# Designing a minibinder against a KTSC domain-containing protein

The target is a KTSC domain-containing protein from Modestobacter.

Target sequence: MLRAAVQSSSIATVGYDEEQQVLEIVFNDGRVYHFLEVPPERVLSLLRAESKGRFLNAEIKPDFDYRAVGRRWG

Starting binder sequence: SKEKKRKARKIAKELREEASKFFKSKGLSDEETMFLVLLASPPISISAQGMADPNVDKEKVKKALKKMLEMILKKIEENQ

Folding the sequences together gives this model.
Amino acid sequence: MLRAAVQSSSIATVGYDEEQQVLEIVFNDGRVYHFLEVPPERVLSLLRAESKGRFLNAEIKPDFDYRAVGRRWG
Amino acid sequence: SKEKKRKARKIAKELREEASKFFKSKGLSDEETMFLVLLASPPISISAQGMADPNVDKEKVKKALKKMLEMILKKIEENQ
Repeated sequence: MLRAAVQSSSIATVGYDEEQQVLEIVFNDGRVYHFLEVPPERVLSLLRAESKGRFLNAEIKPDFDYRAVGRRWG
Repeated sequence: SKEKKRKARKIAKELREEASKFFKSKGLSDEETMFLVLLASPPISISAQGMADPNVDKEKVKKALKKMLEMILKKIEENQ
């Protein structure tokens, strides 16, 4: 899974497994979520968004199932 | 075949890792690298499918893919 640190008020890292189509979001408070069956086009749009947090809430959470996976600090 | 598809998926994973290293070696950030690797996903997948065939010259395919990655990087740099 490729992972990238991003500049966001709420999101610390964005990860993506293209083969499984799993998007990983690590929030600044350490919460980790996996979003399932996310097409790569949506991930490209997230990376280009002015506000990644708003994009996640408006364009990803409504369309894809997701699961809390635990906490990660760092 | 089922075996060939599994081999192509393994090769695609390896090619994505190599593309990531290539872009990072050019000074790109983690975010820029992820964006470009995802953008390059179609030619990476095509290359991996070709390399899964034992009759295909794998080094020729890799060379062509590297040229495509260089072109993608150059176009992005020109638009910045």

None of these binders has been made or tested, so every structure and binding effect is a prediction.

## 1. Position 30

Q: What happens when the binder's aspartate 30 is changed to valine?

A: Predicted affinity decreases sharply. Asp30, in the binder's second helix, rests against the target's Ala4. Valine might seem a natural partner for alanine, yet the mutant cannot be placed on the target with confidence. That small contact does not explain so large a loss. The starting design remains the running best.

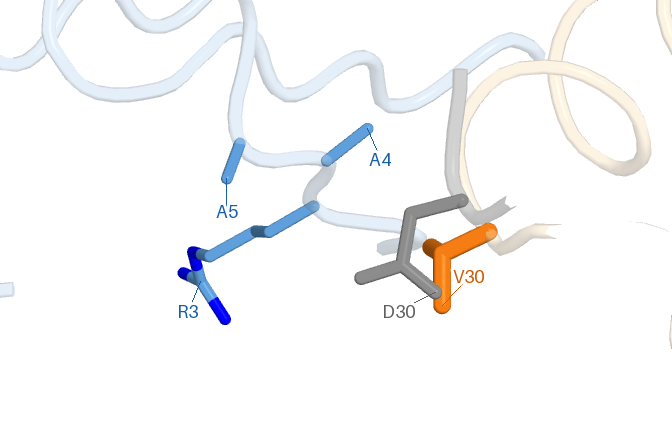
Aspartate 30 to valine near the target's Arg3, Ala4 and Ala5, with the old side chain gray, the new one orange and target residues blue. The close-ups each come from a single predicted structure, whose polar contacts are dashed; the description keeps to bonds found in a majority of the models.

## 2. Position 31

Q: How does the binder fare with glutamate 31 changed to leucine?

A: It is expected to be a much weaker binder. Glu31, in the second helix, touches the target's Val6 and forms a salt bridge with its Lys52. Leucine could offer nonpolar contact but cannot pair with a charge, which may be why no reliable binding arrangement emerges. The change is dropped.

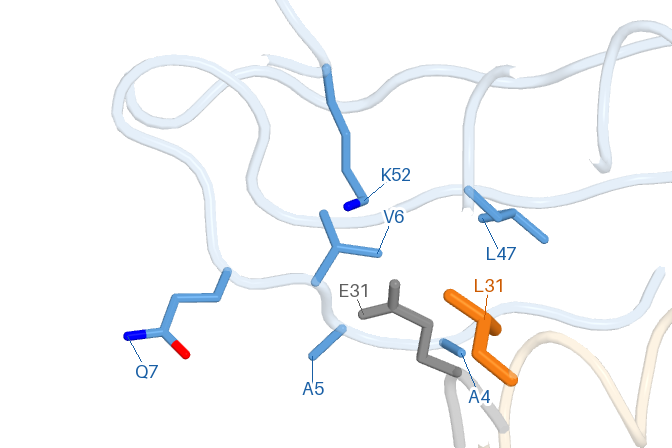
Glutamate 31 to leucine, with the target's Val6, Leu47 and Lys52.

## 3. Positions 9 and 49

Q: What follows from changing arginine 9 to isoleucine and glutamine 49 to leucine?

A: The predicted effect is positive, and this mutant becomes the running best. In the binder's first helix, Arg9 forms a salt bridge with the target's Glu19. Ile9 gives up the bridge but still touches Glu19, and the binder's Lys13 now meets that residue too. Position 49, in the second helix, has no lasting target contact before or after. The contacts do not readily explain the gain, and neither change can be credited alone.

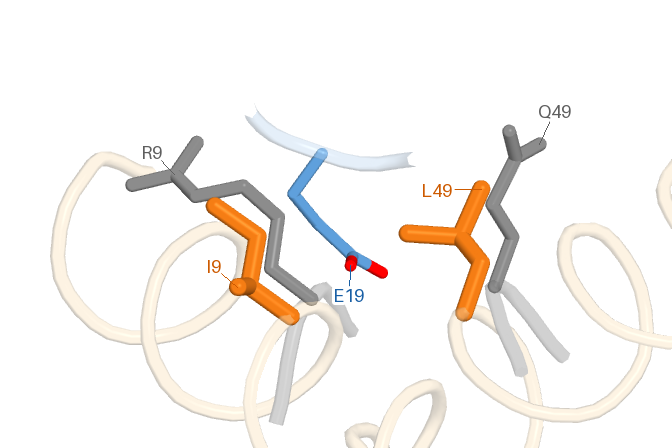
Arginine 9 to isoleucine and glutamine 49 to leucine, with the target's Glu19.

## 4. Positions 12 and 38

Q: What if alanine 12 goes to arginine and leucine 38 to phenylalanine?

A: The pair is predicted to impair binding severely and is set aside. Ala12, in the first helix, only grazes the target's Glu19, while Leu38, in the second, nestles against the target's Tyr16, Val43 and Leu44. The mutant has no dependable placement. Both new side chains are larger, so crowding is plausible, but either could be responsible.

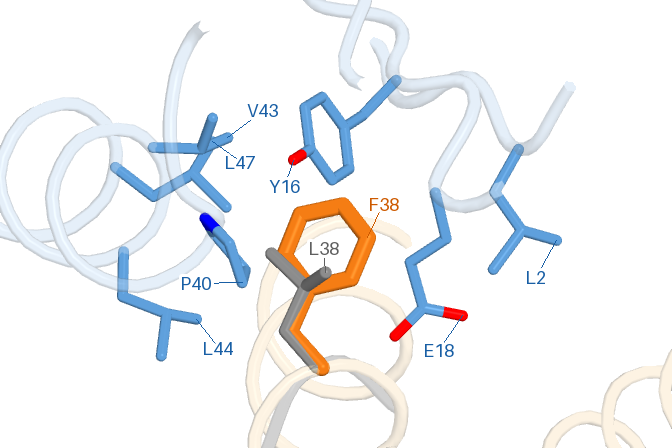
Leucine 38 to phenylalanine among the target's Tyr16, Pro40, Val43 and Leu44.

## 5. Position 35

Q: What does changing phenylalanine 35 to histidine do?

A: It is expected to hurt, so phenylalanine stays. From the second helix, Phe35 lies against the target's Leu44, Leu47 and Arg48. Histidine still touches Leu44 and Arg48 and adds a hydrogen bond to the latter, but loses Leu47. The new bond apparently does not repay the loss of nonpolar contact.

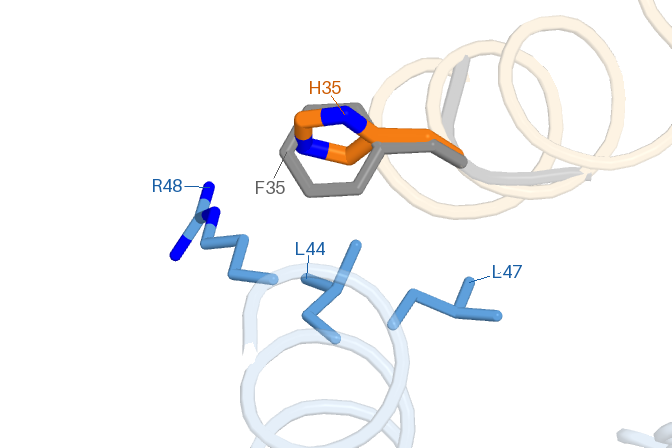
Phenylalanine 35 to histidine beside the target's Leu44, Leu47 and Arg48.

## 6. Positions 31 and 34

Q: How do glutamate 31 to alanine and methionine 34 to asparagine work together?

A: Predicted affinity decreases greatly, and neither is kept. Met34 reaches from the second helix into a largely nonpolar patch formed by the target's Leu2, Arg3, Ala4, Val14, Gly15 and Leu47. Short, polar asparagine probably suits it poorly, while Ala31 cannot bridge to the target's Lys52. The modelled complex is uncertain, and the two effects cannot be separated.

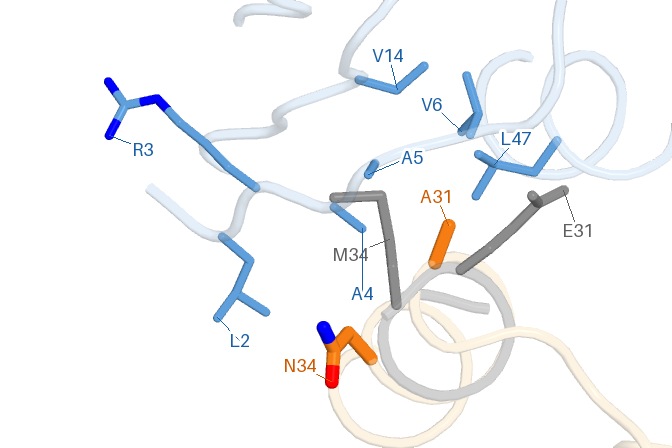
Methionine 34 to asparagine and glutamate 31 to alanine, with the target's Leu2, Ala4, Val6, Val14 and Leu47.

## 7. Position 32

Q: What comes of changing glutamate 32 to aspartate?

A: Predicted affinity increases, and Asp32 joins the running best. Glu32, in the second helix, has no consistent partner on the target, whereas aspartate forms a salt bridge with the target's Arg48. The charge is the same, so the benefit probably lies in geometry: a side chain one carbon shorter may hold its carboxylate in a more useful place.

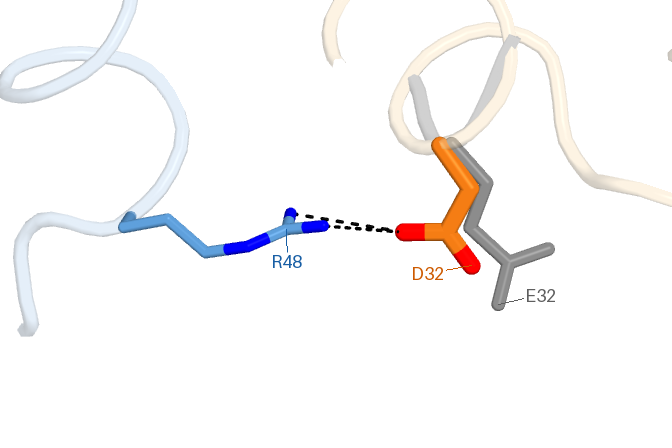
Glutamate 32 to aspartate, with the target's Arg48.

## 8. Position 35

Q: How does the binder respond when phenylalanine 35 goes to aspartate?

A: The predicted effect is strongly negative, and the change is discarded. Asp35 touches the target's Leu44 and forms a salt bridge with its Arg48, but no longer reaches its Leu47. Meanwhile, the binder's Asp32 loses its own bridge to Arg48, and the binder's Leu39 parts from Leu44. The mutant seems to trade one salt bridge for another while sacrificing the ring's hydrophobic surface.

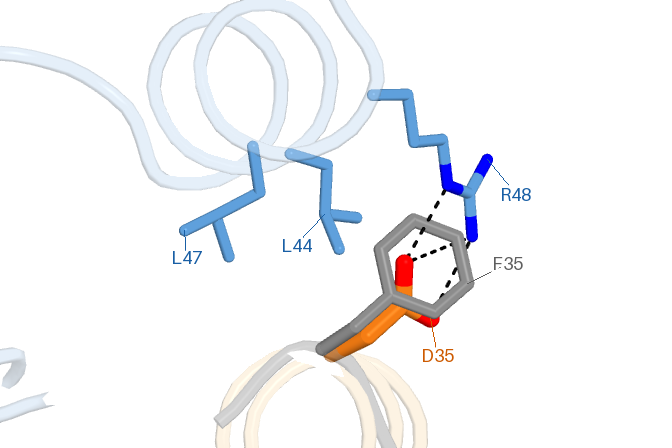
Phenylalanine 35 to aspartate, with the target's Leu44, Leu47 and Arg48.

## 9. Positions 34 and 37

Q: What about methionine 34 to serine with valine 37 to phenylalanine?

A: This mutant is expected to be a far weaker binder and is not carried forward. Met34 and Val37, about a helical turn apart, both touch the target's Leu2. After the changes, no convincing bound arrangement is found. Serine may leave the patch around position 34 unfilled, or phenylalanine may crowd Leu2, or both.

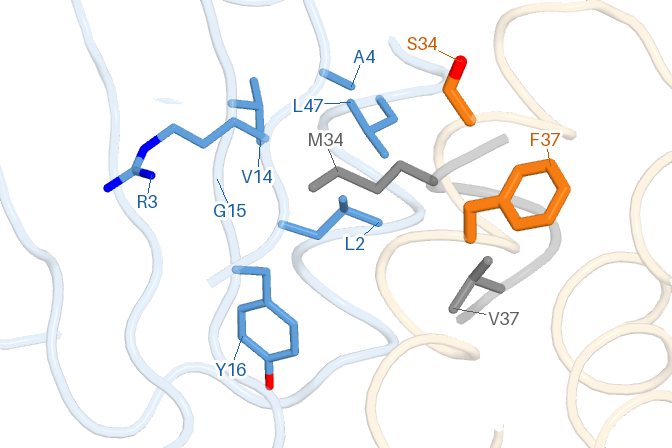
Methionine 34 to serine and valine 37 to phenylalanine, with the target's Leu2, Val14, Tyr16 and Leu47.

## 10. Position 13

Q: What is the effect of changing lysine 13 to arginine?

A: Predicted affinity stays about the same, so Lys13 remains. This first-helix lysine now only brushes the target's Glu19, while arginine forms salt bridges with the target's Asp17 and Glu19. Charged groups must shed some water to pair up, a cost that may cancel the attraction here.

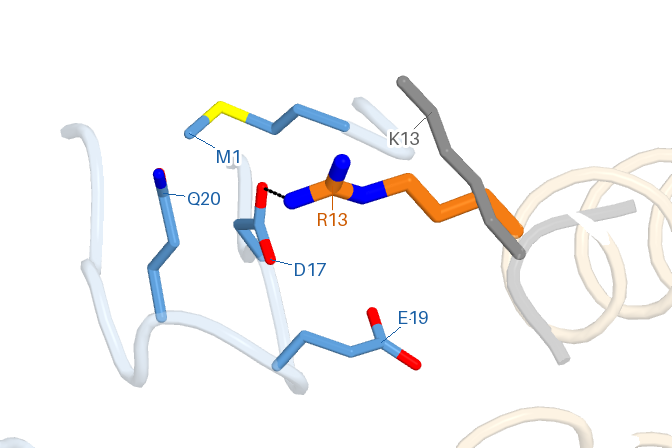
Lysine 13 to arginine near the target's Met1, Asp17, Glu19 and Gln20.

## 11. Positions 34 and 38

Q: What results from changing methionine 34 to leucine and leucine 38 to isoleucine?

A: The pair is predicted to improve binding, and both enter the running best. Leu34 retains the target's Leu2, Ala4, Val14 and Leu47 while letting go of Arg3 and Gly15. Ile38 keeps the target's Tyr16, Val43 and Leu44 and adds Pro40, although the binder's Leu39 loses touch with Leu44. Both changes preserve hydrophobic character and approximate size, so a better match of shape is a reasonable inference. Their separate contributions are unknown.

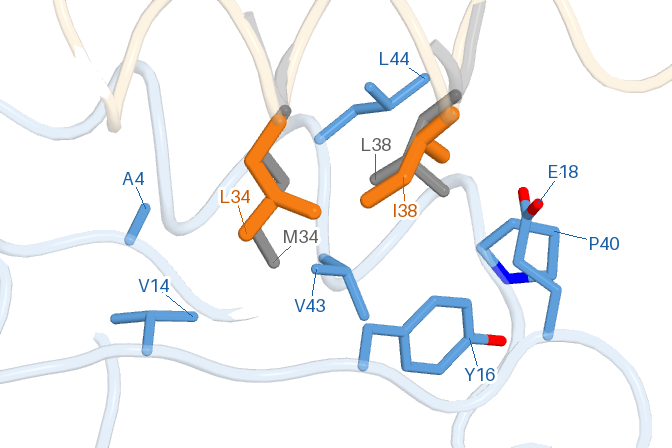
Methionine 34 to leucine and leucine 38 to isoleucine, with the target's Ala4, Val14, Tyr16, Pro40, Val43 and Leu44.

## 12. Positions 30 and 35

Q: What if aspartate 30 goes to lysine and phenylalanine 35 to glutamine?

A: Together they are expected to hurt badly, and the running best stands. Lysine reverses the charge beside the target's Ala4, and glutamine replaces the ring lying on the target's Leu44, Leu47 and Arg48 with a polar amide. The mutant's position on the target is unresolved. Earlier single changes show that both sites are sensitive, so either could contribute.

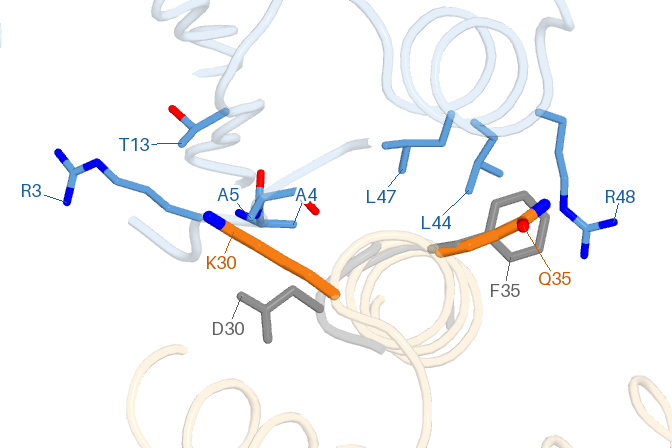
Phenylalanine 35 to glutamine and aspartate 30 to lysine, laid onto the earlier design's pose, with the target's Arg3, Ala4, Leu44, Leu47 and Arg48.

## 13. Position 13

Q: With Leu34 and Ile38 now in the binder, what does lysine 13 to arginine do?

A: The predicted effect is again roughly neutral, and lysine is retained. As before, a glancing contact with the target's Glu19 becomes salt bridges to its Asp17 and Glu19. The same result in two backgrounds suggests that extra charge pairing from this position adds little.

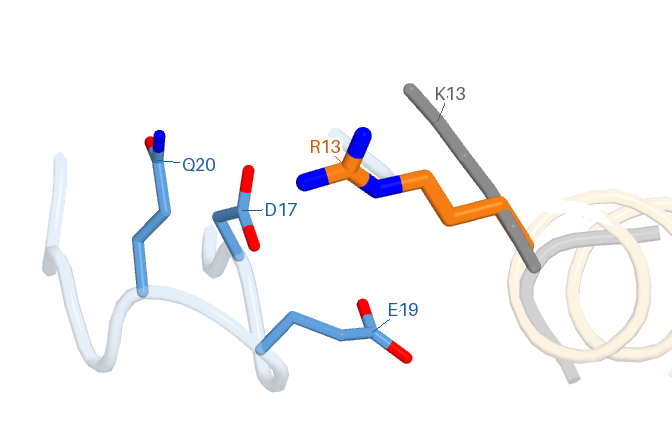
Lysine 13 to arginine, with the target's Asp17, Glu19 and Gln20.

## 14. Positions 16 and 30

Q: How does arginine 16 to glutamate fare alongside aspartate 30 to valine?

A: Predicted affinity decreases steeply, and both are dropped. Arg16, in the first helix, forms salt bridges with the target's Glu18 and Glu19. Glutamate removes them and sets a negative charge near Glu18, where repulsion is likely. Val30 still touches the target's Ala4, but this change was very damaging alone in mutant 1, so the loss cannot be assigned to the charge reversal.

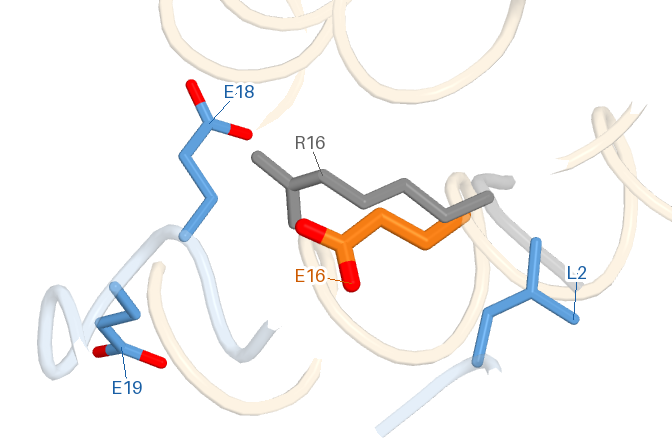
Arginine 16 to glutamate, with the target's Leu2, Glu18 and Glu19.

## 15. Position 31

Q: What happens on changing glutamate 31 to phenylalanine?

A: The change is predicted to impair binding greatly, so Glu31 stays. Instead of meeting the target's Val6 and Lys52, residue 31 now lies against its Tyr16, Glu18, Pro40, Val43 and Leu44, largely the patch that the binder's Ile38 occupies in the running best. Ile38 loses Val43, and the binder's Ile9 loses the target's Glu19. The ring's new contacts thus appear to reflect a shifted binder with a poorer overall fit.

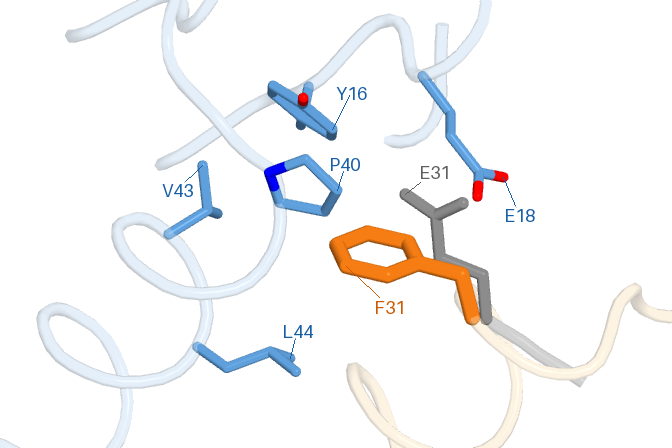
Glutamate 31 to phenylalanine, with the old binder laid onto the new pose, beside the target's Tyr16, Glu18, Pro40, Val43 and Leu44.

## 16. Position 30

Q: Where does changing aspartate 30 to leucine lead?

A: The predicted effect is strongly negative, and aspartate is kept. Asp30 sits against the target's Ala4, whereas the leucine mutant yields no trustworthy complex. Every mutant with valine, lysine or leucine here fares poorly. Aspartate often stabilizes the start of a helix and might do so here, but the target contacts do not settle the matter.

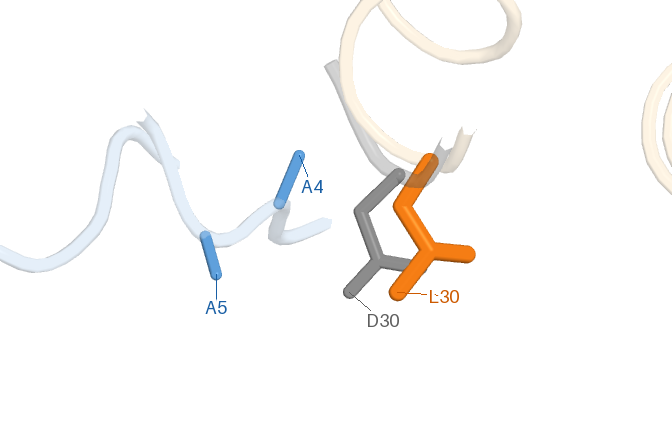
Aspartate 30 to leucine near the target's Ala4 and Ala5.

## 17. Position 35

Q: What does the binder make of phenylalanine 35 to tyrosine?

A: Predicted affinity is essentially unchanged, and the running best keeps Phe35. Tyrosine covers the same target residues: Leu44, Leu47 and Arg48. Set beside histidine and aspartate, which both lose Leu47, it suggests that a large aromatic ring is what matters, with the hydroxyl making little difference.

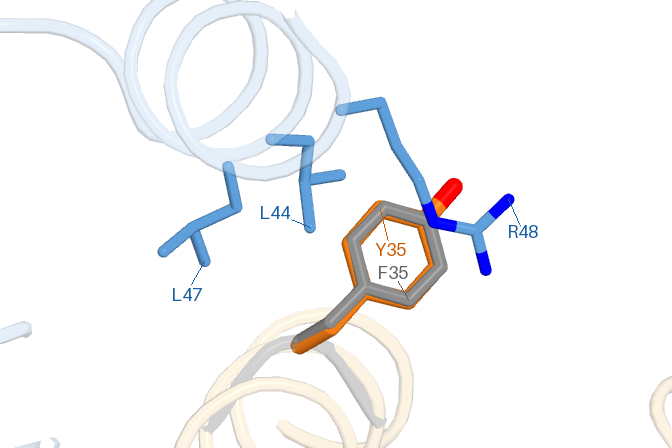
Phenylalanine 35 to tyrosine against the target's Leu44, Leu47 and Arg48.

## The overall best design

The best design is mutant 11, which is expected to be a much stronger binder than the start. It carries arginine 9 to isoleucine, glutamate 32 to aspartate, methionine 34 to leucine, leucine 38 to isoleucine and glutamine 49 to leucine.

Final binder sequence: SKEKKRKAIKIAKELREEASKFFKSKGLSDEDTLFLVILASPPISISALGMADPNVDKEKVKKALKKMLEMILKKIEENQ

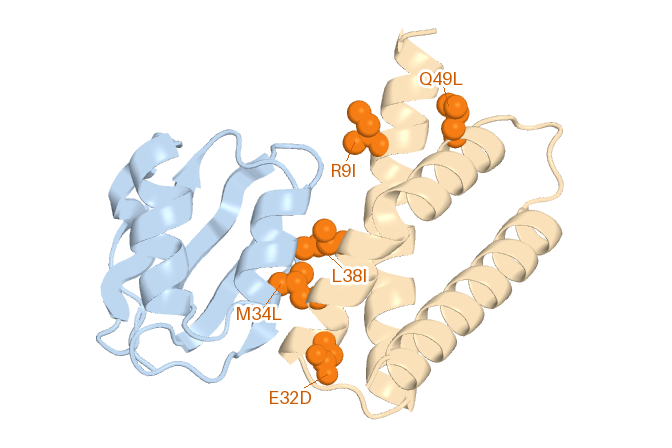
The whole final complex, with the target pale blue, the binder pale orange and the side chains that differ from the start as orange spheres.

## What this target wants from a binder

The predictions favor a hydrophobic face on the binder's second helix. Leu34 fits against the target's Leu2, Ala4, Val14 and Leu47, Val37 against its Leu2, and Ile38 against its Tyr16, Pro40, Val43 and Leu44. Aliphatic side chains of moderate size suit these sites. Mutants with a polar residue at 34, or phenylalanine at 37 or 38, fare badly, though each carries a second change. Binder position 35 favors phenylalanine or tyrosine across the target's Leu44, Leu47 and Arg48.

Around this face, the predictions favor keeping the binder's Asp30, and its Glu31 paired with the target's Lys52. Aspartate is preferred to glutamate at binder position 32, although its bridge to the target's Arg48 is not a steady feature of the final model. On the first helix, Ile9 touches the target's Glu19, Ser20 touches its Leu2, and Arg16 pairs with its Glu18 and Glu19. A positive charge at 16 looks suitable, though no mutant isolates its value.

The predictions argue against hydrophobic replacements at binder positions 30 and 31, and against giving up the large ring at 35 for a polar side chain, even one that gains a hydrogen bond or a salt bridge.